# Changing a nanobody against a NarX-like N-terminal domain

The target is a NarX-like N-terminal domain-containing protein from Oceanospirillales.

Target sequence: MSFRWLVPFLLLFQGSLAWGVTQDDVYAMKRHVFHIVSAFHIITLEAGDQPAIDRLDEKLADAEALLETLEVKEDSVIAEDMQTLKAFWPRFKEHALANDIQDNGYTNAYAIVDINKRRDDMIELLDAIETKVLALYEEEPLRIRLLQLSVEMEQLTMAYLLLSTMVGGAEGIYTGDNNVESTDAMAAAFGQRLRTLIEQARDSDTIGNESLEKGPFSRLADHFRASCLIFR

Starting nanobody, numbered sequentially along the chain: QVQLQESGGGLVQAGGSLRLSCAASGSITRKDVMGWYRQAPGKQREFVAISLDKGTDLAGSVKGRFTISRDNAKNTVYLQMNSLEPEDTAVYYCNVVKNKRRYWGQGTQVTVSA

Structure prediction before any mutation:
Amino acid sequence: MSFRWLVPFLLLFQGSLAWGVTQDDVYAMKRHVFHIVSAFHIITLEAGDQPAIDRLDEKLADAEALLETLEVKEDSVIAEDMQTLKAFWPRFKEHALANDIQDNGYTNAYAIVDINKRRDDMIELLDAIETKVLALYEEEPLRIRLLQLSVEMEQLTMAYLLLSTMVGGAEGIYTGDNNVESTDAMAAAFGQRLRTLIEQARDSDTIGNESLEKGPFSRLADHFRASCLIFR
Amino acid sequence: QVQLQESGGGLVQAGGSLRLSCAASGSITRKDVMGWYRQAPGKQREFVAISLDKGTDLAGSVKGRFTISRDNAKNTVYLQMNSLEPEDTAVYYCNVVKNKRRYWGQGTQVTVSA
């Protein structure tokens, strides 16, 4: 047997033995939550069109696939949090599927209030897990900040989609505390944080004596710029 | 912002004990995570222990010898290190996670002589 296969096998085995929840997993789950709520609002904006409903089902399936892969040891400090998250998921899914526009011709205001509450419950659970995972694993601080901004981008997108249901003729839908003024303030703060982070990413690549055209932080920053342009 | 100050490092014979302390500035609550990492010469910084609102976690290499505790009234986390071995020689760093941000102390040297 060639010696070359021992090294790749050990790397794959180490990855498999990291059955814990990573920072990437937490931020991906948070993005999934906001994607699902955004898909809920898109169903309203598209008047219950079947392709919009199918996209919600796809977003739910993507989130479930990730959630199914998240395994922790029973004695892990996040095991109880993960059990609670997995146990809560069916309630969130139930409310994500409760856009009744096909039946009623409009989205029920209580359905919007309910998915917003279940979203907040999911994010609260994920925030608790995030705090513990950040403490358990050291990661590049700039990379973590970029991941956190990716979640903020999805939250901002969701907020504007909800506001669009008010303008798009969805009369009588409660938006909670979302309004144009507060959402525009959030967008401006996000833009400033993104600009600051892009400059920090470029400076970090330069300070590392890597005059590469694209360092690891610059590549991450470019990804977020591209994502940001999609939502303009 | 959180500022961290470690103390209690030093030189100890193998089999001995040390108690590290880390005082945090600012408002630290039970929901904030406090903990310890260490970096031996020529090695990457590695996890040692964390204190959470519902318990603690320790690296397998220190389980049974080290204990972590905290005093929330003093915003202070402690690492009790017993049965010290030369392999425990490292700079020990205090760590806090608050508001989704990680904060590091300056580190305190622990040296375990044979």

All structures and binding effects described here are computed predictions, not measurements.

## 1. Position 95 in CDR3

Does aspartate in place of the binder's Asn95 raise predicted binding? It does. Asn95 only grazes the target's Ala135, and the aspartate, similar in size but negatively charged, makes no lasting contact with the target. The contacts do not explain the gain. Asp95 is carried forward in the current lead.

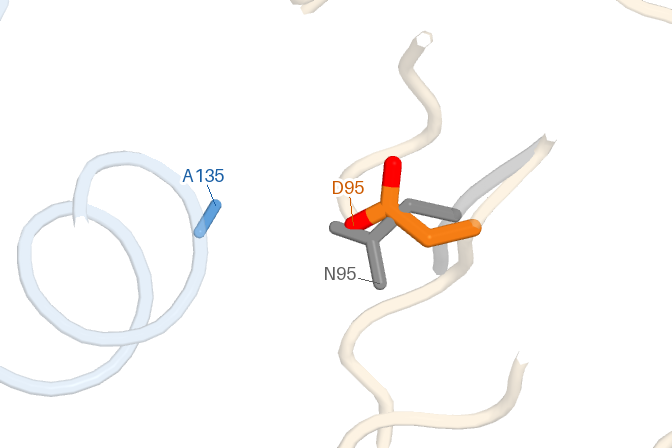
Aspartate replaces Asn95 near the target's Ala135, with the old side chain gray, the new one orange and target residues blue. Here and below, any dashes link polar atoms that lie close in one sampled model; a bond that most other predictions lack is treated as absent in the text.

## 2. Position 101 in CDR3

Does glutamine in place of the binder's Arg101 strengthen its hold on the target? No, predicted binding stays roughly where it was. Neither side chain keeps up a contact with the target, so removing the positive charge seems to matter little in this design. The current lead keeps Arg101.

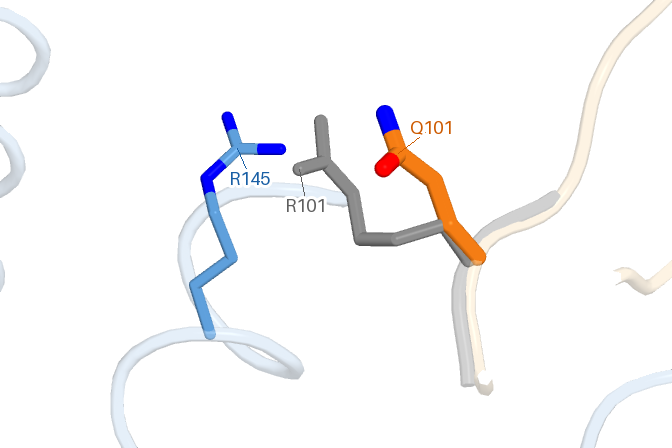
Glutamine replaces Arg101, shown with the target's Arg145.

## 3. Position 102 in CDR3

Is predicted binding preserved, improved or reduced with asparagine in place of the binder's Arg102? It is sharply reduced. Arg102 hydrogen-bonds to the backbone of the target's Leu134 and Tyr137, where a helix gives way to a loop. The variant cannot be placed on the target with confidence. Asparagine can also donate hydrogen bonds, but it probably lacks the reach and geometry to make these. Arg102 stays.

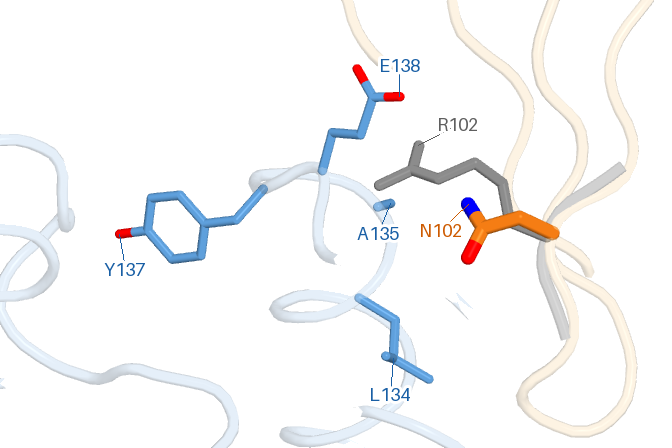
Asparagine replaces Arg102, laid onto the earlier pose beside the target's Leu134, Ala135, Tyr137 and Glu138.

## 4. Position 100 in CDR3

How does threonine in place of the binder's Lys100 compare with the current lead? Its predicted affinity falls far short. Although Lys100 lies near the target's like-charged Lys30, it forms salt bridges with Asp127 and Glu130, rests against Glu130, and hydrogen-bonds through its backbone to Gln148. With threonine, no reliable pose emerges. A short, neutral side chain presumably cannot serve this acidic patch, and the change is dropped.

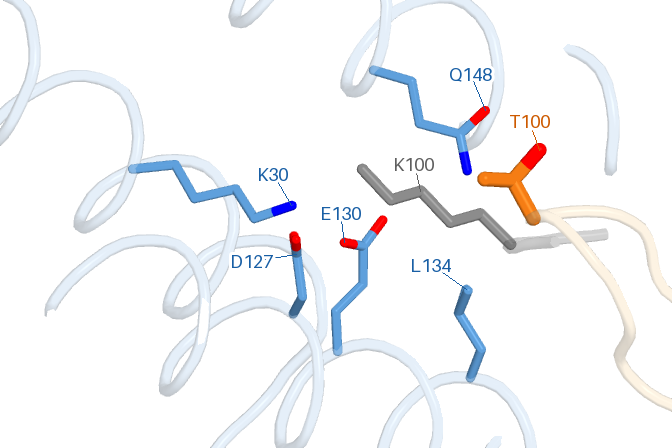
Threonine replaces Lys100, laid onto the earlier pose among the target's Lys30, Asp127, Glu130, Leu134 and Gln148.

## 5. Position 97 in CDR3

Can we put serine in place of the binder's Val97 without losing binding? No, binding is expected to drop steeply. Val97 nestles against the target's Leu134 and Ala135, a nonpolar patch on the helix, while the serine variant's placement is uncertain. The smaller, polar side chain likely covers that patch poorly. Val97 remains.

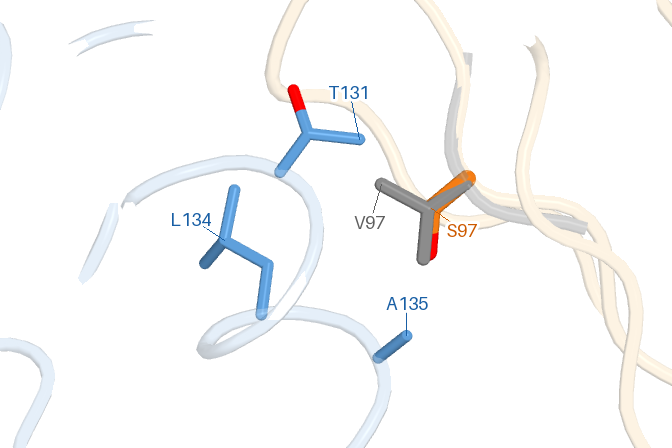
Serine replaces Val97, laid onto the earlier pose by the target's Thr131, Leu134 and Ala135.

## 6. Position 100 in CDR3

Would glutamine in place of the binder's Lys100 raise predicted binding? It would not; it lowers it, though less severely than threonine does. Again there is no trustworthy pose. Glutamine keeps much of lysine's length but cannot form its salt bridges with the target's Asp127 and Glu130. Length may help somewhat, but charge appears to matter too, and Lys100 stays.

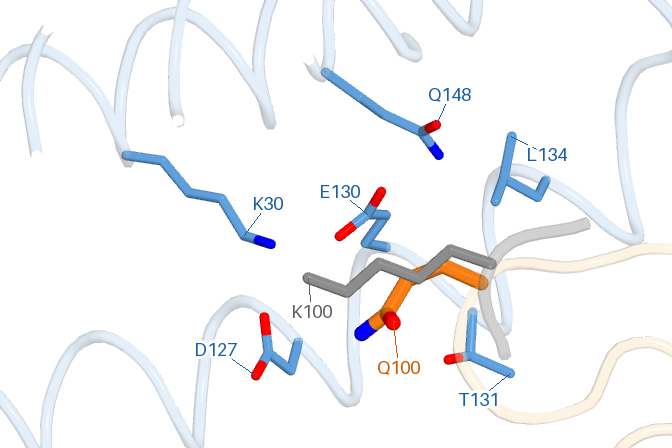
Glutamine replaces Lys100 near the target's Lys30, Asp127, Glu130 and Gln148.

## 7. Position 102 in CDR3

Does tyrosine in place of the binder's Arg102 tighten its grip? No, predicted binding gets much weaker, and the model cannot settle on a pose. Tyrosine is large, but a rigid ring with one hydroxyl is probably a poor substitute for arginine's flexible chain and multiple donors at the backbone of the target's Leu134 and Tyr137. With asparagine also losing, bulk or polarity alone seems insufficient. Arg102 is kept.

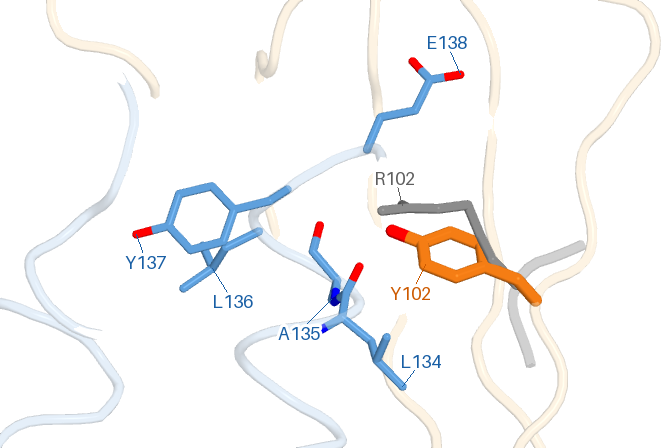
Tyrosine replaces Arg102, laid onto the earlier pose along the target's Leu134 through Glu138.

## 8. Position 55 in CDR2

With glutamate in place of the binder's Gly55, is predicted binding preserved, improved or reduced? It is improved. Glycine makes no steady contact, whereas glutamate forms a salt bridge with the target's Lys132. It also comes near the target's like-charged Glu80, and the binder's Leu52 loses touch with the target's Val77. Adding an acidic side chain near Lys132 plausibly outweighs those costs. Glu55 joins Asp95 in the current lead.

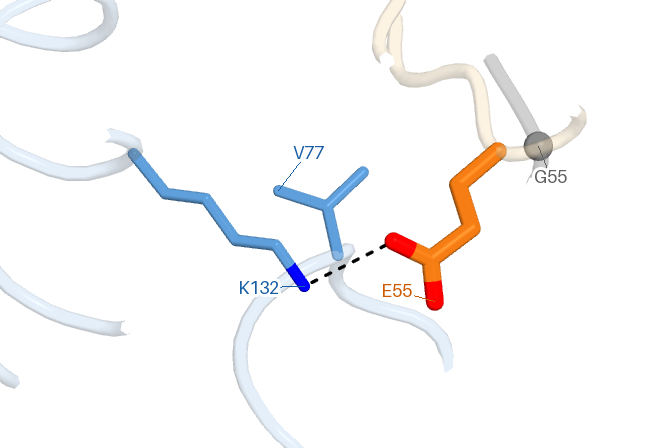
Glutamate replaces Gly55 near the target's Val77 and Lys132.

## 9. Position 101 in CDR3

How does lysine in place of the binder's Arg101 measure up to the current lead? It falls well short in predicted affinity. In this lead, Arg101 sits near the target's like-charged Arg145, and lysine makes no persistent contact. No favorable contact visibly disappears, and glutamine was tolerated in the previous lead, so the contacts leave this large loss unexplained. Arg101 stays.

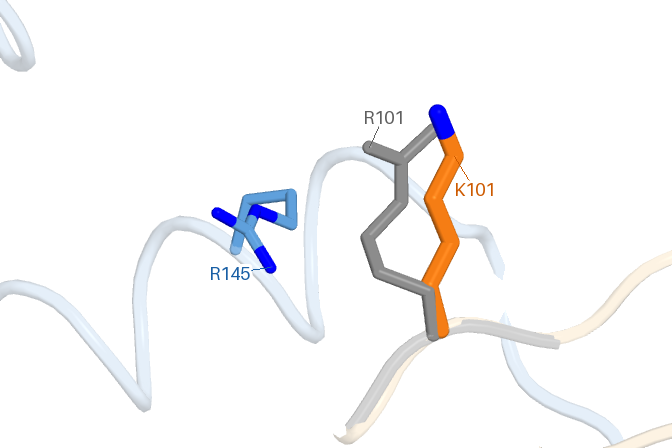
Lysine replaces Arg101, shown with the target's Arg145.

## 10. Position 50 in CDR2

Can we use glutamate in place of the binder's Ile50 and still keep binding? No, a large drop is predicted. Ile50 presses against the target's Ala135 and Leu136, and the variant has no dependable pose. Glutamate likely spoils that close nonpolar fit, bringing a charge that is costly to shield from water. The change is discarded.

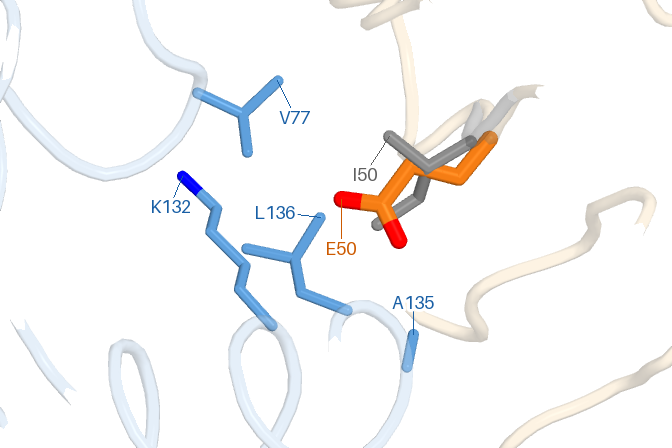
Glutamate replaces Ile50, laid onto the earlier pose near the target's Val77, Lys132, Ala135 and Leu136.

## 11. Position 50 in CDR2

Does asparagine in place of the binder's Ile50 increase predicted binding? It does not; it lowers it greatly, again leaving the pose uncertain. Asparagine is neutral, so charge cannot be the whole problem at this position. Its polar amide probably cannot reproduce isoleucine's fit against the target's Ala135 and Leu136. Ile50 remains.

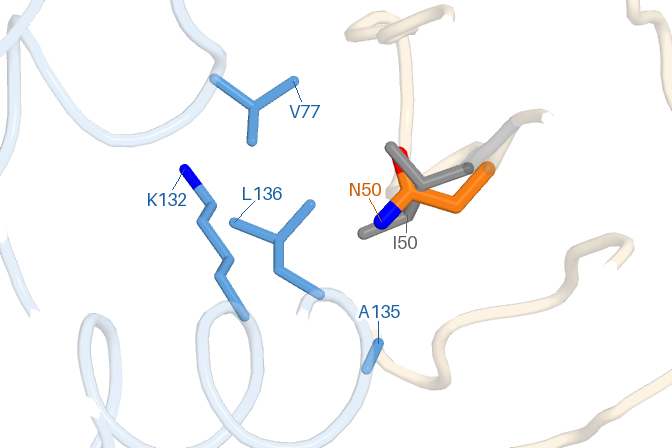
Asparagine replaces Ile50, laid onto the earlier pose near the target's Val77, Lys132, Ala135 and Leu136.

## 12. Position 100 in CDR3

Does glycine in place of the binder's Lys100 strengthen the interaction? No, predicted binding becomes far weaker. The salt bridges to the target's Asp127 and Glu130 vanish, the nanobody shifts, and the glycine backbone hydrogen-bonds to the target's Asp81 instead of Gln148.

The binder's Val33 and Leu52 gain contacts with the target's Lys132 and Val77, respectively. But its Tyr37 loses hydrogen bonds to the backbone of the target's Leu136 and Tyr137, and its Arg45 loses a salt bridge to the target's Glu138. Lys100 seems to anchor the whole pose, and it is retained.

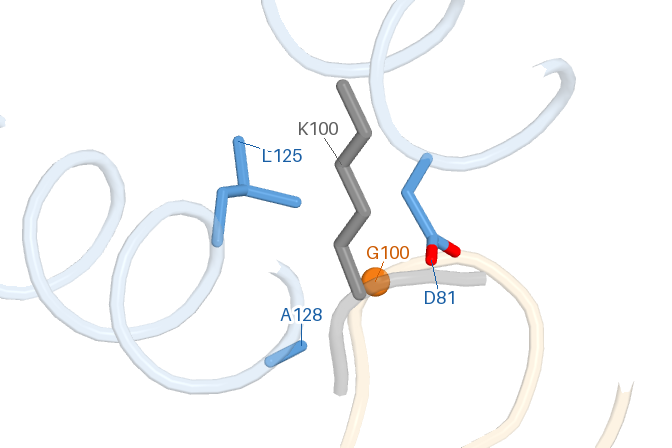
Glycine replaces Lys100, with the old binder laid onto the new pose near the target's Asp81, Leu125 and Ala128.

## 13. Position 50 in CDR2

Is predicted binding preserved, improved or reduced by valine in place of the binder's Ile50? It is heavily reduced, and no convincing pose is found. Valine is nonpolar and branched like isoleucine, and only one carbon smaller. Taken with glutamate and asparagine, this suggests that the surface around the target's Ala135 and Leu136 needs the right size and shape as well as nonpolar character. Ile50 stays.

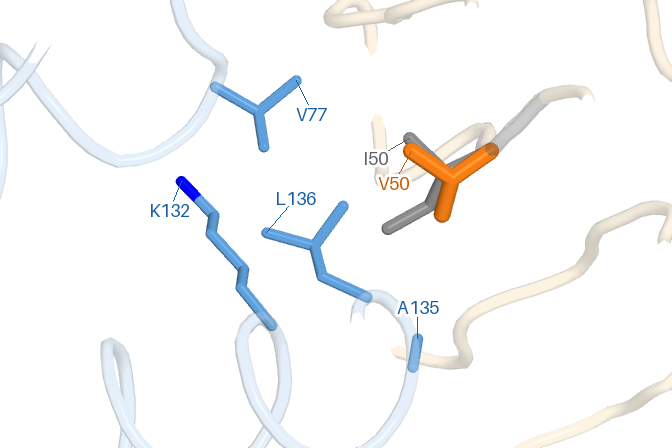
Valine replaces Ile50, laid onto the earlier pose near the target's Val77, Lys132, Ala135 and Leu136.

## 14. Position 52 in CDR2

How does alanine in place of the binder's Leu52 compare with the current lead? It outperforms it in predicted affinity. Alanine still touches the target's Lys132, as leucine does, and the binder's Val33, Ile50 and Val97 pick up contacts with the target's Lys132, Val77 and Thr131, respectively.

In exchange, the binder's Asp57 leaves the target's Val77, and its Arg102 gives up a hydrogen bond to the backbone of the target's Ala135. The smaller side chain may let the surrounding residues settle more snugly. Ala52 is carried forward with Glu55 and Asp95.

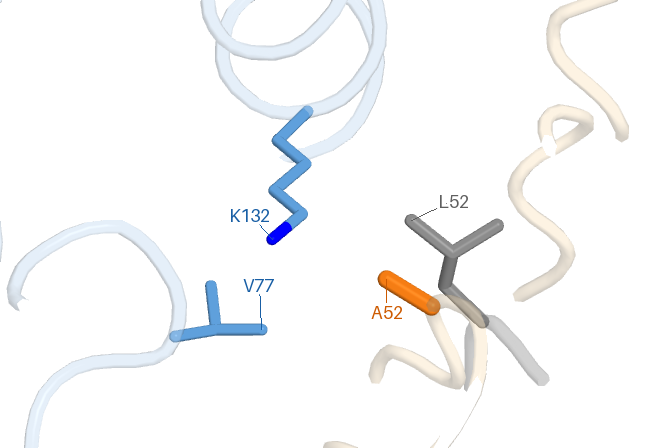
Alanine replaces Leu52 beside the target's Val77 and Lys132.

## 15. Position 55 in CDR2

Can we put aspartate in place of the binder's Glu55 without losing binding? Yes, binding is expected to hold about steady. The shorter side chain gives up the salt bridge to the target's Lys132, leans on Val77 instead, and remains near Glu80. That salt bridge therefore seems dispensable, perhaps because the new contact compensates. With no clear gain, Glu55 stays.

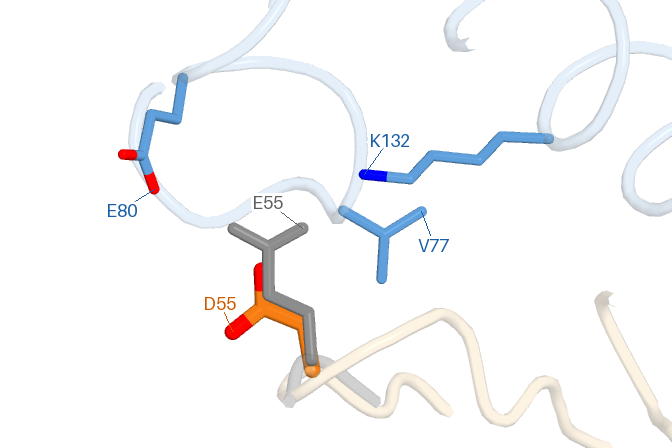
Aspartate replaces Glu55 among the target's Val77, Glu80 and Lys132.

## What this target wants from a binder

The best design has alanine in place of Leu52, glutamate in place of Gly55 and aspartate in place of Asn95. It is predicted to bind far better than the starting nanobody, with a confidently modelled interface.

Final sequence: QVQLQESGGGLVQAGGSLRLSCAASGSITRKDVMGWYRQAPGKQREFVAISADKETDLAGSVKGRFTISRDNAKNTVYLQMNSLEPEDTAVYYCDVVKNKRRYWGQGTQVTVSA

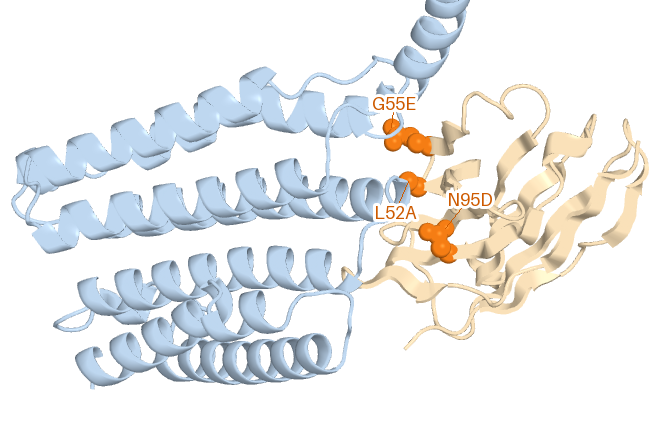
The whole final complex shows the target in pale blue, the binder in pale orange and the side chains that differ from the start as orange spheres.

The predictions favor a binder that grips the target's helix from Asp127 to Leu136 and the loop that follows. The binder's Ile50 and Val97 supply nonpolar fit, the first against the target's Val77 and Leu136, the second against Thr131, Leu134 and Ala135. Its Lys100 brings a long, positive side chain to the target's Asp127 and Glu130, and its Arg102 reaches the backbone of the target's Leu134 and Tyr137.

Near the target's Lys132, the predictions favor a small side chain at binder position 52 and an acidic one at 55. They also prefer aspartate at 95, for reasons the contacts do not reveal. The binder's Val33 and its framework residues Tyr37, Arg45, Phe47 and Trp104 contact the target too, as does Asp57, but their preferences are untested.

The predictions argue against polar side chains at binder positions 50 and 97, shortening Ile50, removing the charge of Lys100, and trading Arg102 for asparagine or tyrosine. Even conservative changes call for caution: valine at 50 and lysine at 101 both bring large predicted losses.